Biochemist: The target is 15-hydroxyprostaglandin dehydrogenase [NAD(+)] from Entelegynae.

Target sequence: MIDVNFIGVIHGIKLAFHYMNKNGGGHGGFVINIGSNAGFESFELGPIYAGCKHGINGITKSYGTEFHWERTGIKVNAVCPGPVNTALFHTFPDMCLDKEVALRHNNSVKFIQPEEVADAVIFVLEENKNGALLRVDCNGRRYVES

Starting minibinder: MEKKKDDVKKILEAIKERLKKLYEEMKKKKKKPELYAVIINPDSKQIIISIKSNDKFKFKYFYLN

Folding the sequences together gives this model.
């Protein structure tokens, strides 16, 4: 859990900086981290998952500052989906402390489709944001106050 | 079949398709547009890097183990 969701973002940012950092011969650019609604709220069915997703938001806001943009030419933002109709969502209960409660929870929530997450990514890119956290779920898209 | 079609790959493929469209739109407005983006999806263990190369839009993929 922690090694994939949290360490993976750290490795991805290092790769992004390797390719895009203006001080290393790059052209600057954007990094978009895929977070989660669990990065903003408690999630009793997956507390460690929620901790990792909160950490991703902290990393995003810290790199998403004028300090880093001026030095690297890189802007960092996050798109934070609610439930998405994917294999991960449907298998998540098997990783929970209480599988039966997690299954009932999954059956009660409204999904969005992968295309809606992709639309949110493009939206953040088009708005030229830095340090933004964009939530996307069945109720639409909204930025979270930094 | 390779790894079975993973629903999580649907998010990355949708992003890739949309990045291509965004780049083509930028070409209509600017002679030599630049678009560099890295998408990090830890839930899928995948990273997409979007790179402009010789007026072509290319993707690199990395897997997190």
């Amino acid at each position: 859990m922690i090694d994939v969701n949290f360490i993976g973002v750290i490795h991805g940012i290092k790769l992004a900086f390797h390719y895009m950092n203006k001080n290393g011969g790059g052209h600057g650019g954007f990094v978009i981290n895929i977070g989660s609604n669990a990065g903003f709220e408690s999630f009793e069915l997956g507390p460690i998952y929620a901790g990792c997703k909160h950490g991703i938001n902290g990393i995003t806001k810290s790199y998403g500052t004028e300090f880093h943009w001026e030095r690297t030419g890189i802007k960092v933002n996050a798109v934070c989906p609610g439930p998405v109709n994917t294999a991960l969502f449907h298998t998540f209960p098997d990783m929970c402390l209480d599988k039966e409660v997690a299954l009932r929870h999954n059956n009660s929530v409204k999904f969005i489709q992968p295309e809606e997450v992709a639309d949110a990514v493009i939206f953040v890119l088009e708005e030229n944001k830095n340090g933004a956290l964009l939530r996307v779920d069945c109720n639409g898209r909204r930025y979270v106050e930094s | 079949m390779e790894k079975k079609k993973d629903d999580v790959k649907k998010i990355l493929e949708a992003i890739k398709e949309r990045l291509k469209k965004l780049y083509e739109e930028m070409k209509k407005k600017k002679k030599k547009p630049e678009l560099y983006a890295v998408i990090i999806n830890p839930d899928s263990k995948q990273i997409i890097i979007s790179i402009k190369s010789n007026d072509k839009f290319k993707f690199k993929y990395f897997y997190l183990n």

Structural biologist: Every structure and outcome here is a computed prediction, with no experimental confirmation.

Biochemist: Should the first candidate, with binder mutations I39Q and K60I, be considered a gain-of-binding variant?

Structural biologist: No, predicted binding falls sharply, so the starting design remains our reference. Binder I39 originally rests against target I32 and I34, while binder K60 only grazes target Y19. The candidate cannot be placed reliably, but I suspect polar glutamine suits those hydrophobic isoleucines poorly.

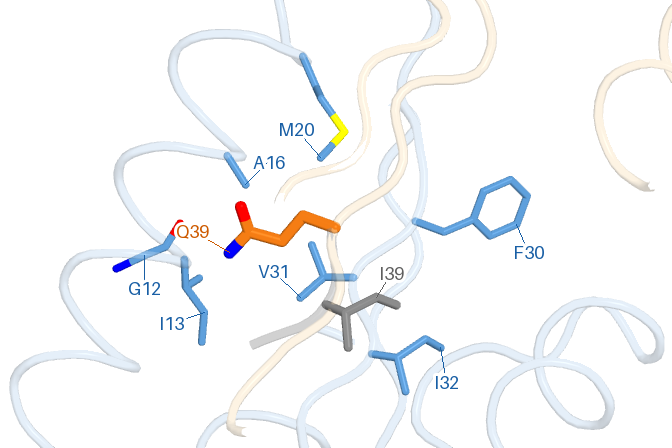
I39Q near target F30, V31 and I32, with the old side chain gray, the new one orange and target residues blue. Only one of the repeated predictions is pictured each time, with dashes for its possible hydrogen bonds; the text counts only contacts that most of the models share.

Biochemist: How should I39E with N41V rank against the reference?

Structural biologist: Far below it in predicted binding. Both positions, on the binder's first strand, lose their hold on target I34, and the binder docks differently. Burying glutamate's charge against hydrocarbon is plausibly too costly.

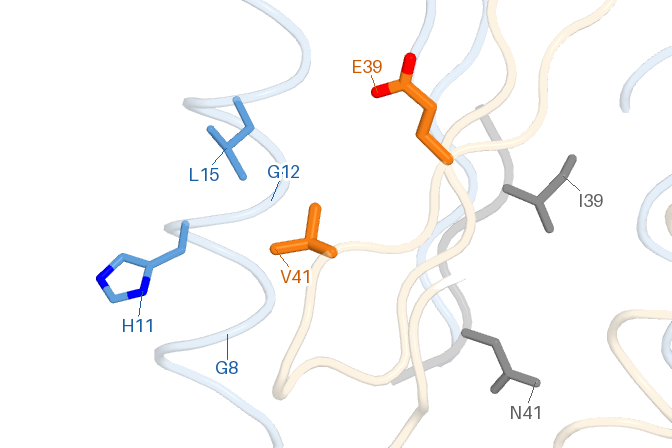
I39E and N41V, with the old binder overlaid on the new pose, near target G8, H11, G12 and L15.

Biochemist: Do R18L and D43L do anything to binding at all?

Structural biologist: Yes, they are predicted to weaken it greatly. Binder R18, on the helix, forms a salt bridge with target D119. Binder D43, in a loop, pairs with target K53 and hydrogen-bonds to target Y49. Leucine can do none of this, which may explain why no dependable pose emerges.

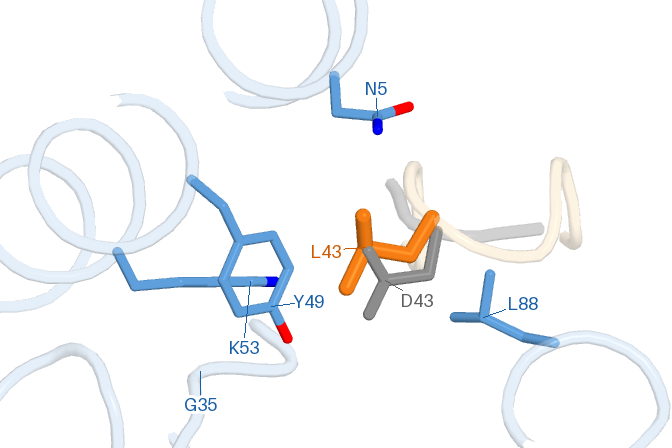
D43L near target Y49, K53 and L88.

Biochemist: L19A with I39L: good idea or bad idea?

Structural biologist: Bad idea; modelled binding drops. Alanine hardly reaches target I122, which binder L19 covers. Binder L39 keeps its neighbours and adds target V121, but the loop's bond to target Y49 disappears. Thinner helix packing could contribute, as could the altered shape at 39.

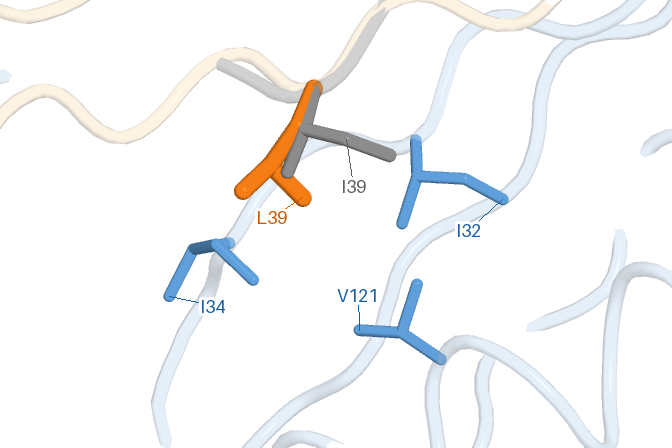
I39L beside target I32, I34 and V121.

Biochemist: Does A37V with V38A count as a gain of binding?

Structural biologist: Yes, it gains predicted binding and becomes the reference. Binder A37 only brushes the target, whereas valine reaches target L125. Alanine at 38 gives up side-chain contact with target A16 and M20 but keeps the backbone hydrogen bonds to target F30 and I32. Binder I49 takes over the vacated contacts, so the pair seems to distribute bulk better.

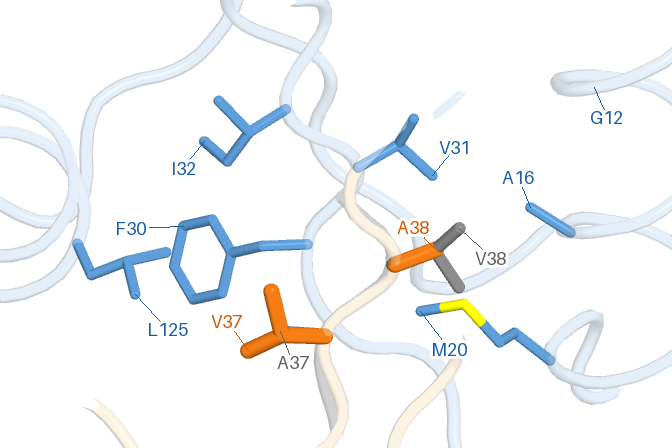
V38A and A37V among target A16, M20, F30, I32 and L125.

Biochemist: Where does Y36P with I40N rank against this reference?

Structural biologist: Below it, by prediction. Binder I40 nestles among target V9, G12, I13 and V31. Asparagine adds hydrogen bonds to target V9 and N33 but leaves I13 and V31, probably a poor exchange for hydrophobic burial. Proline at binder 36 also trades target H27 for M20, so the cause may be shared.

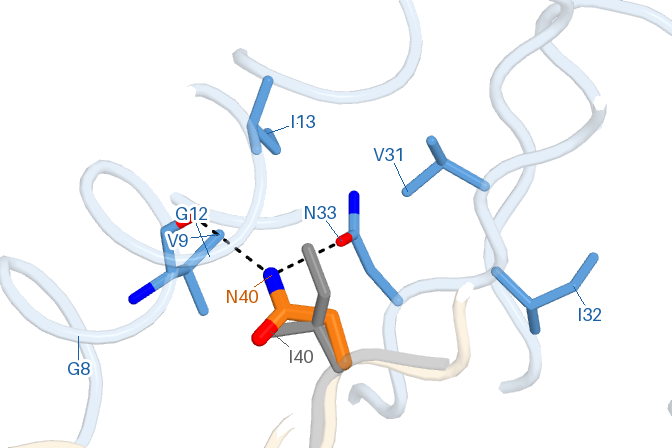
I40N among target V9, G12, I13, V31 and N33.

Biochemist: Does N41F with D43S affect binding?

Structural biologist: Yes, it weakens computed binding. Phenylalanine touches target I34 just as asparagine does. Serine hydrogen-bonds to target N5 and K53, but forfeits the salt bridge and the bond to target Y49. A neutral hydroxyl seems an incomplete substitute for a carboxylate beside lysine.

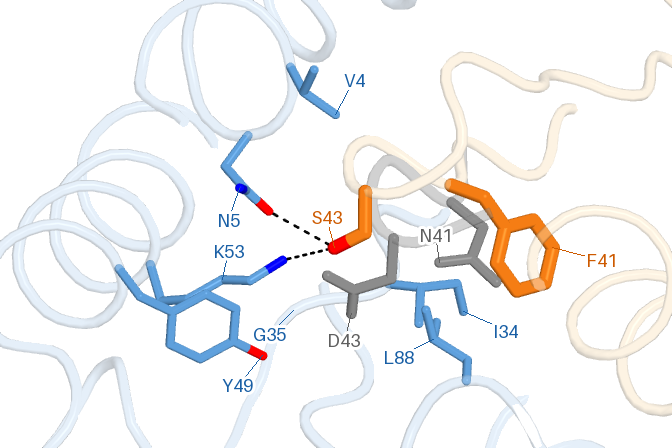
D43S and N41F near target N5, I34, Y49 and K53.

Biochemist: Is I39H with F62M a good or bad idea?

Structural biologist: Bad; expected binding plunges. The pose changes, and neither new residue finds a stable partner. Binder F62 normally lies against target L15 and Y19, so losing its ring may matter, and histidine again brings polarity to the hydrophobic patch facing binder 39.

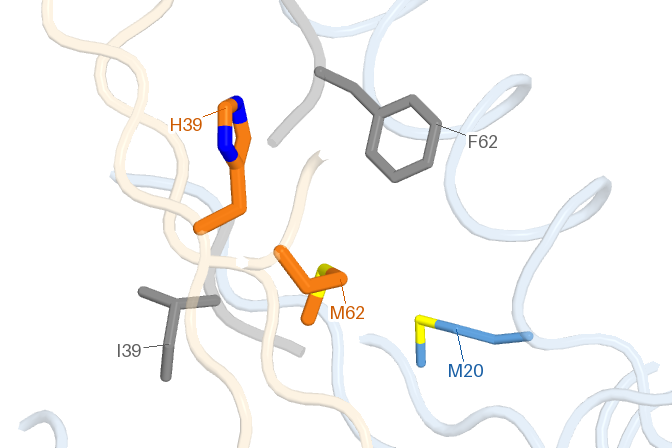
I39H and F62M, with the old binder overlaid on the new pose and target M20 shown.

Biochemist: Is V37G with I47T a gain-of-binding candidate?

Structural biologist: No, it loses predicted binding. Glycine surrenders the contact with target L125, and threonine only skims target G12, where isoleucine sits closely. Both remove hydrophobic surface, and glycine may also loosen the binder's strand.

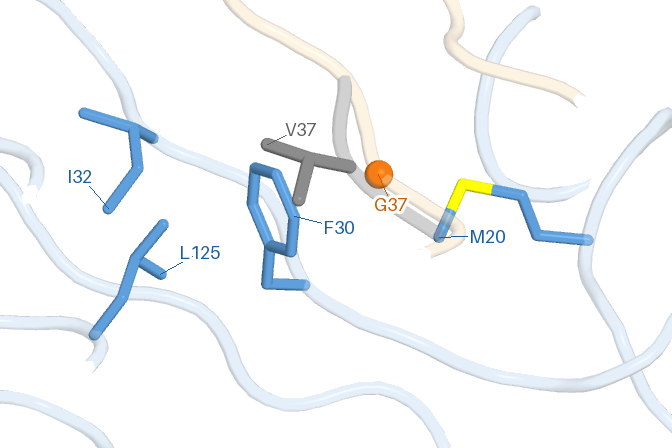
V37G near target M20, F30 and L125.

Biochemist: How does N41F with K45R compare with the reference?

Structural biologist: About level in modelled binding, so neither is kept. Binder 41 still meets target I34, and binder 45 retains both its positive charge and its contact with target V4. This tolerance suggests that D43S drives the earlier loss alongside N41F.

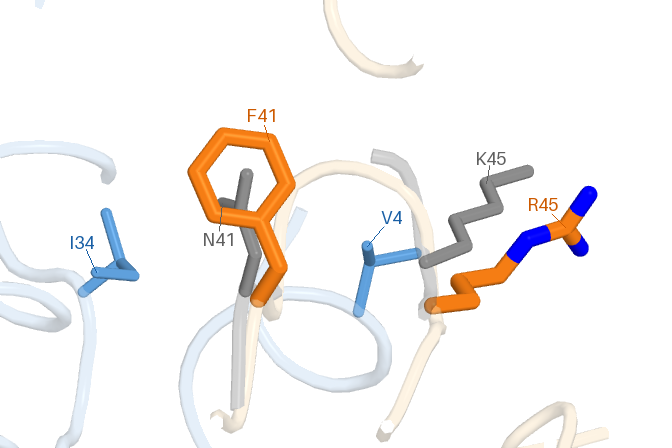
K45R and N41F beside target V4 and I34.

Biochemist: Do L22M and N41L change binding at all?

Structural biologist: Not really; the prediction is neutral and the reference stands. Methionine settles against target I122 and L125, where binder L22 makes only glancing contact, and binder L41 stays on target I34. Small losses around binder D43 may offset the added packing.

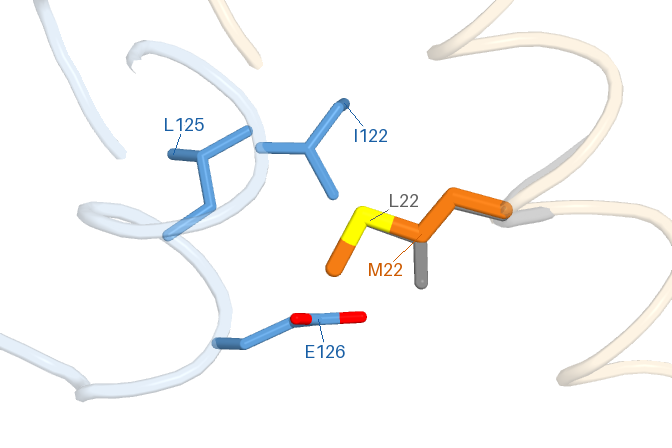
L22M beside target I122, L125 and E126.

Biochemist: D7M with I39V: good or bad for binding?

Structural biologist: Good; predicted affinity rises, and both mutations join the reference. Binder 7 still touches target A87, now without a charge. Valine at 39 keeps target I34 and releases I32, while remaining hydrophobic and beta-branched, which suits a strand. No new contact explains the gain, and neither mutation can take sole credit.

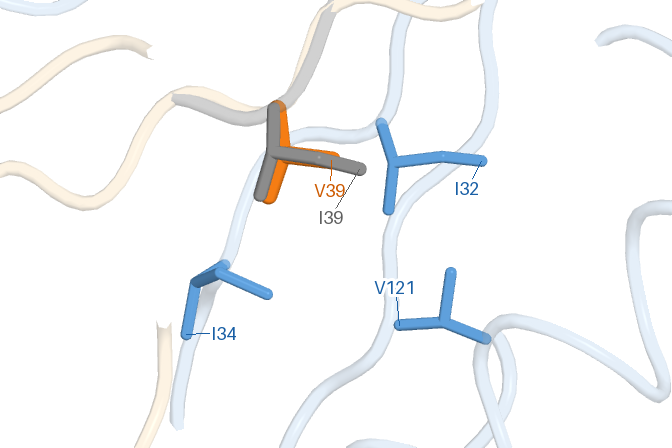
I39V beside target I32, I34 and V121.

Biochemist: Should I40N with N41F be considered a gain?

Structural biologist: No, computed binding declines. Asparagine again swaps hydrophobic contact with target I13 and V31 for hydrogen bonds, while phenylalanine remains against target I34. Since N41F appears tolerated elsewhere, I40N is the likelier cause.

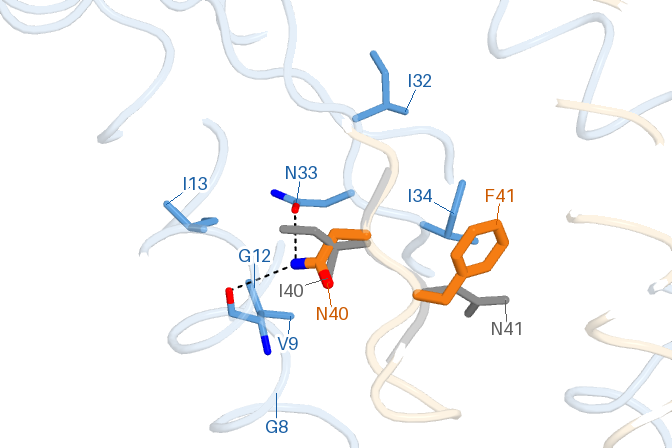
I40N and N41F near target V9, I13, N33 and I34.

Biochemist: Where would you place A38N with I49Y?

Structural biologist: Far below the reference in predicted binding. Asparagine preserves the backbone bonds but puts a polar amide against nonpolar target A16 and M20. Tyrosine loses binder I49's contacts with target L15 and Y19. Both plausibly fit this face of the target helix poorly.

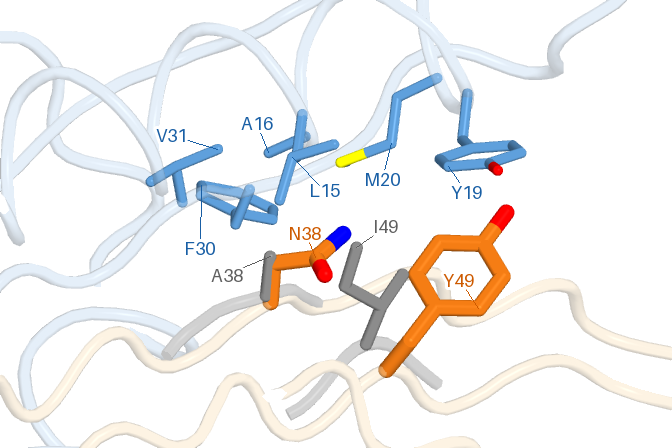
A38N and I49Y near target L15, A16, Y19 and M20.

Biochemist: Does I40A with D43E make any difference?

Structural biologist: Yes, modelled binding weakens. Glutamate preserves the links to target Y49 and K53. Alanine retains its backbone bonds but loses the packing with target V9, G12, I13 and V31, so the emptied pocket is the more probable explanation.

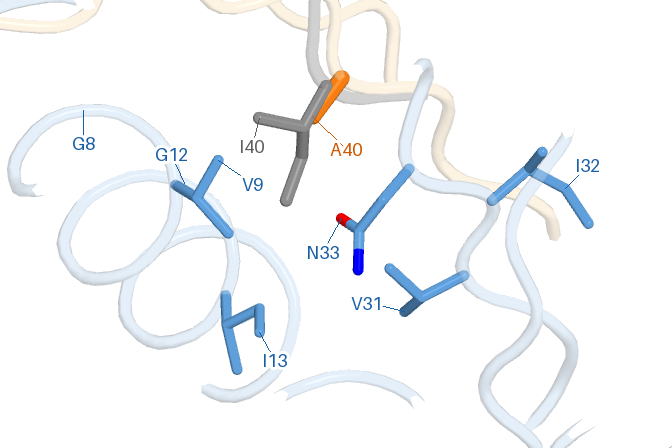
I40A among target V9, G12, I13 and V31.

Biochemist: What about V39I with K60E, good idea or bad?

Structural biologist: Bad; expected binding drops. Isoleucine regains target I32, while glutamate loses the contact that binder K60 now makes with target Y19. Valine may simply fit better, or lysine's long chain against the aromatic ring may matter; this pair cannot separate the two.

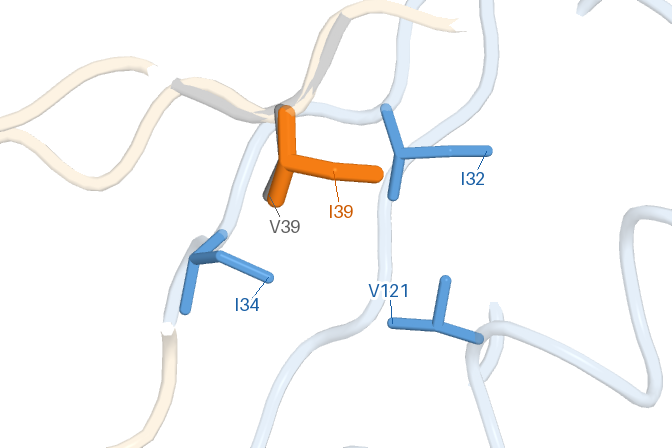
V39I beside target I32, I34 and V121.

Biochemist: Does the candidate with K4M and I47F gain binding?

Structural biologist: No, it is predicted to lose binding. Binder 4 moves from target T91 to A87. Phenylalanine leaves target G12 for L15 and A16, and binder I49 loses target L15. The ring may be too bulky for the space over that glycine.

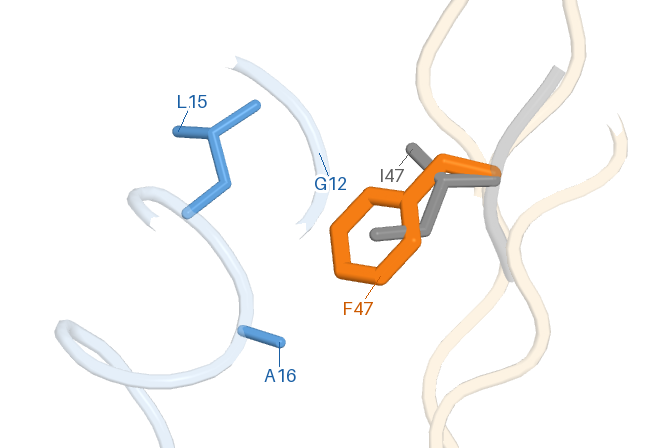
I47F near target G12, L15 and A16.

Biochemist: How should K4F with D43N be ranked?

Structural biologist: Below the reference in computed binding. Binder 4 again shifts from target T91 to A87. Asparagine hydrogen-bonds to target K53 but lacks the salt bridge and the bond to target Y49. Being nearly aspartate's size, it points to a role for charge, though K4F could contribute.

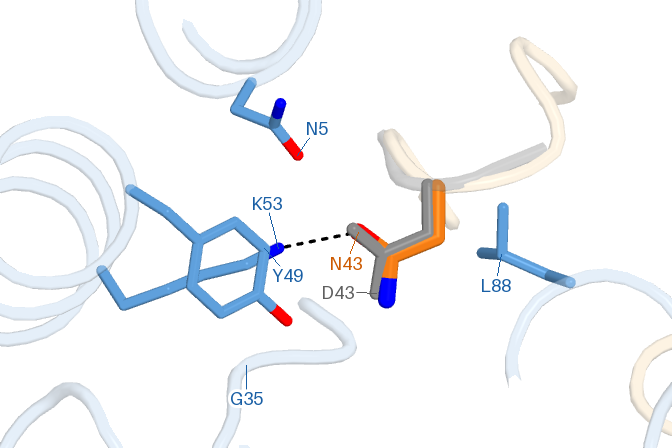
D43N near target Y49, K53 and L88.

Biochemist: Do Y36P and D43S do anything to binding?

Structural biologist: Yes, they weaken it severely in the prediction. Proline leaves target H27 for M20, G28 and G29, keeping the backbone bond to target F30. Serine reduces aspartate's network to a hydrogen bond with target K53. Each appears in an earlier, milder loss, so their costs may add up.

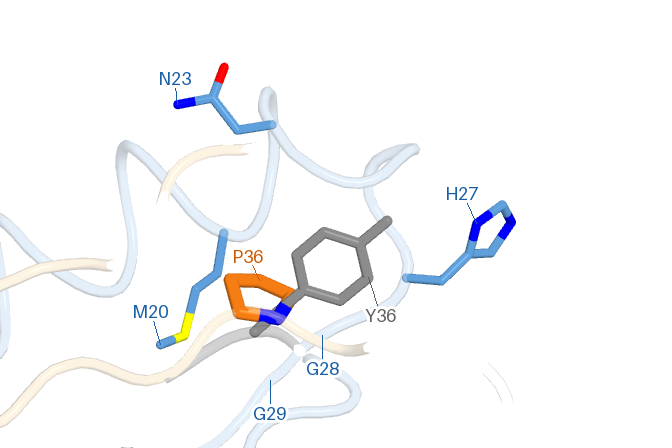
Y36P near target M20, H27, G28 and G29.

Biochemist: Which design is best overall?

Structural biologist: The one carrying D7M, A37V, V38A and I39V. It is predicted to bind far better than the start, with a confidently modelled interface.

Its sequence: MEKKKDMVKKILEAIKERLKKLYEEMKKKKKKPELYVAVINPDSKQIIISIKSNDKFKFKYFYLN

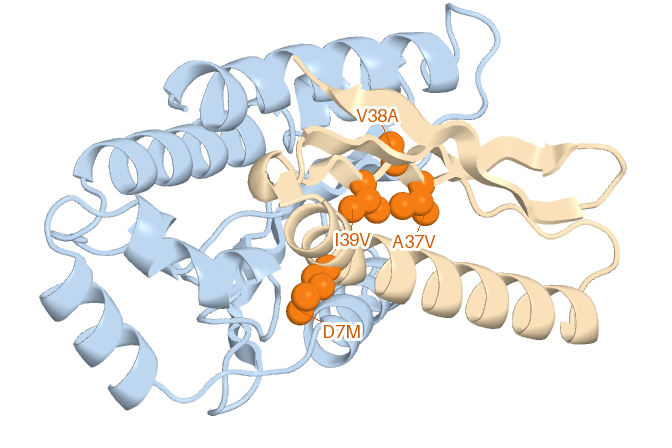
The final complex, with the target pale blue, the binder pale orange and side chains changed from the start as orange spheres.

Biochemist: So what does this target want from a binder?

Structural biologist: The predictions favor a binder strand whose backbone pairs with target F30, I32 and I34. Because the mutations come in pairs, individual preferences are inferences. Along that strand they point to tyrosine at 36, valine at 37 and 39, small alanine at 38, and isoleucine filling the pocket at 40. Binder 41 is more forgiving.

Beyond the strand, they favor a carboxylate at binder 43 facing target K53 and Y49. Binder I47, I49 and F62 cover the target helix from G12 to Y19, with binder K60 alongside. The binder helix offers hydrophobic M7, I11, I15 and L19, plus R18 opposite target D119.

They disfavor polar side chains at binder 38, 39 and 40, loss of the charge at 43, proline at 36, glycine at 37, and aromatic rings at 47 or 49.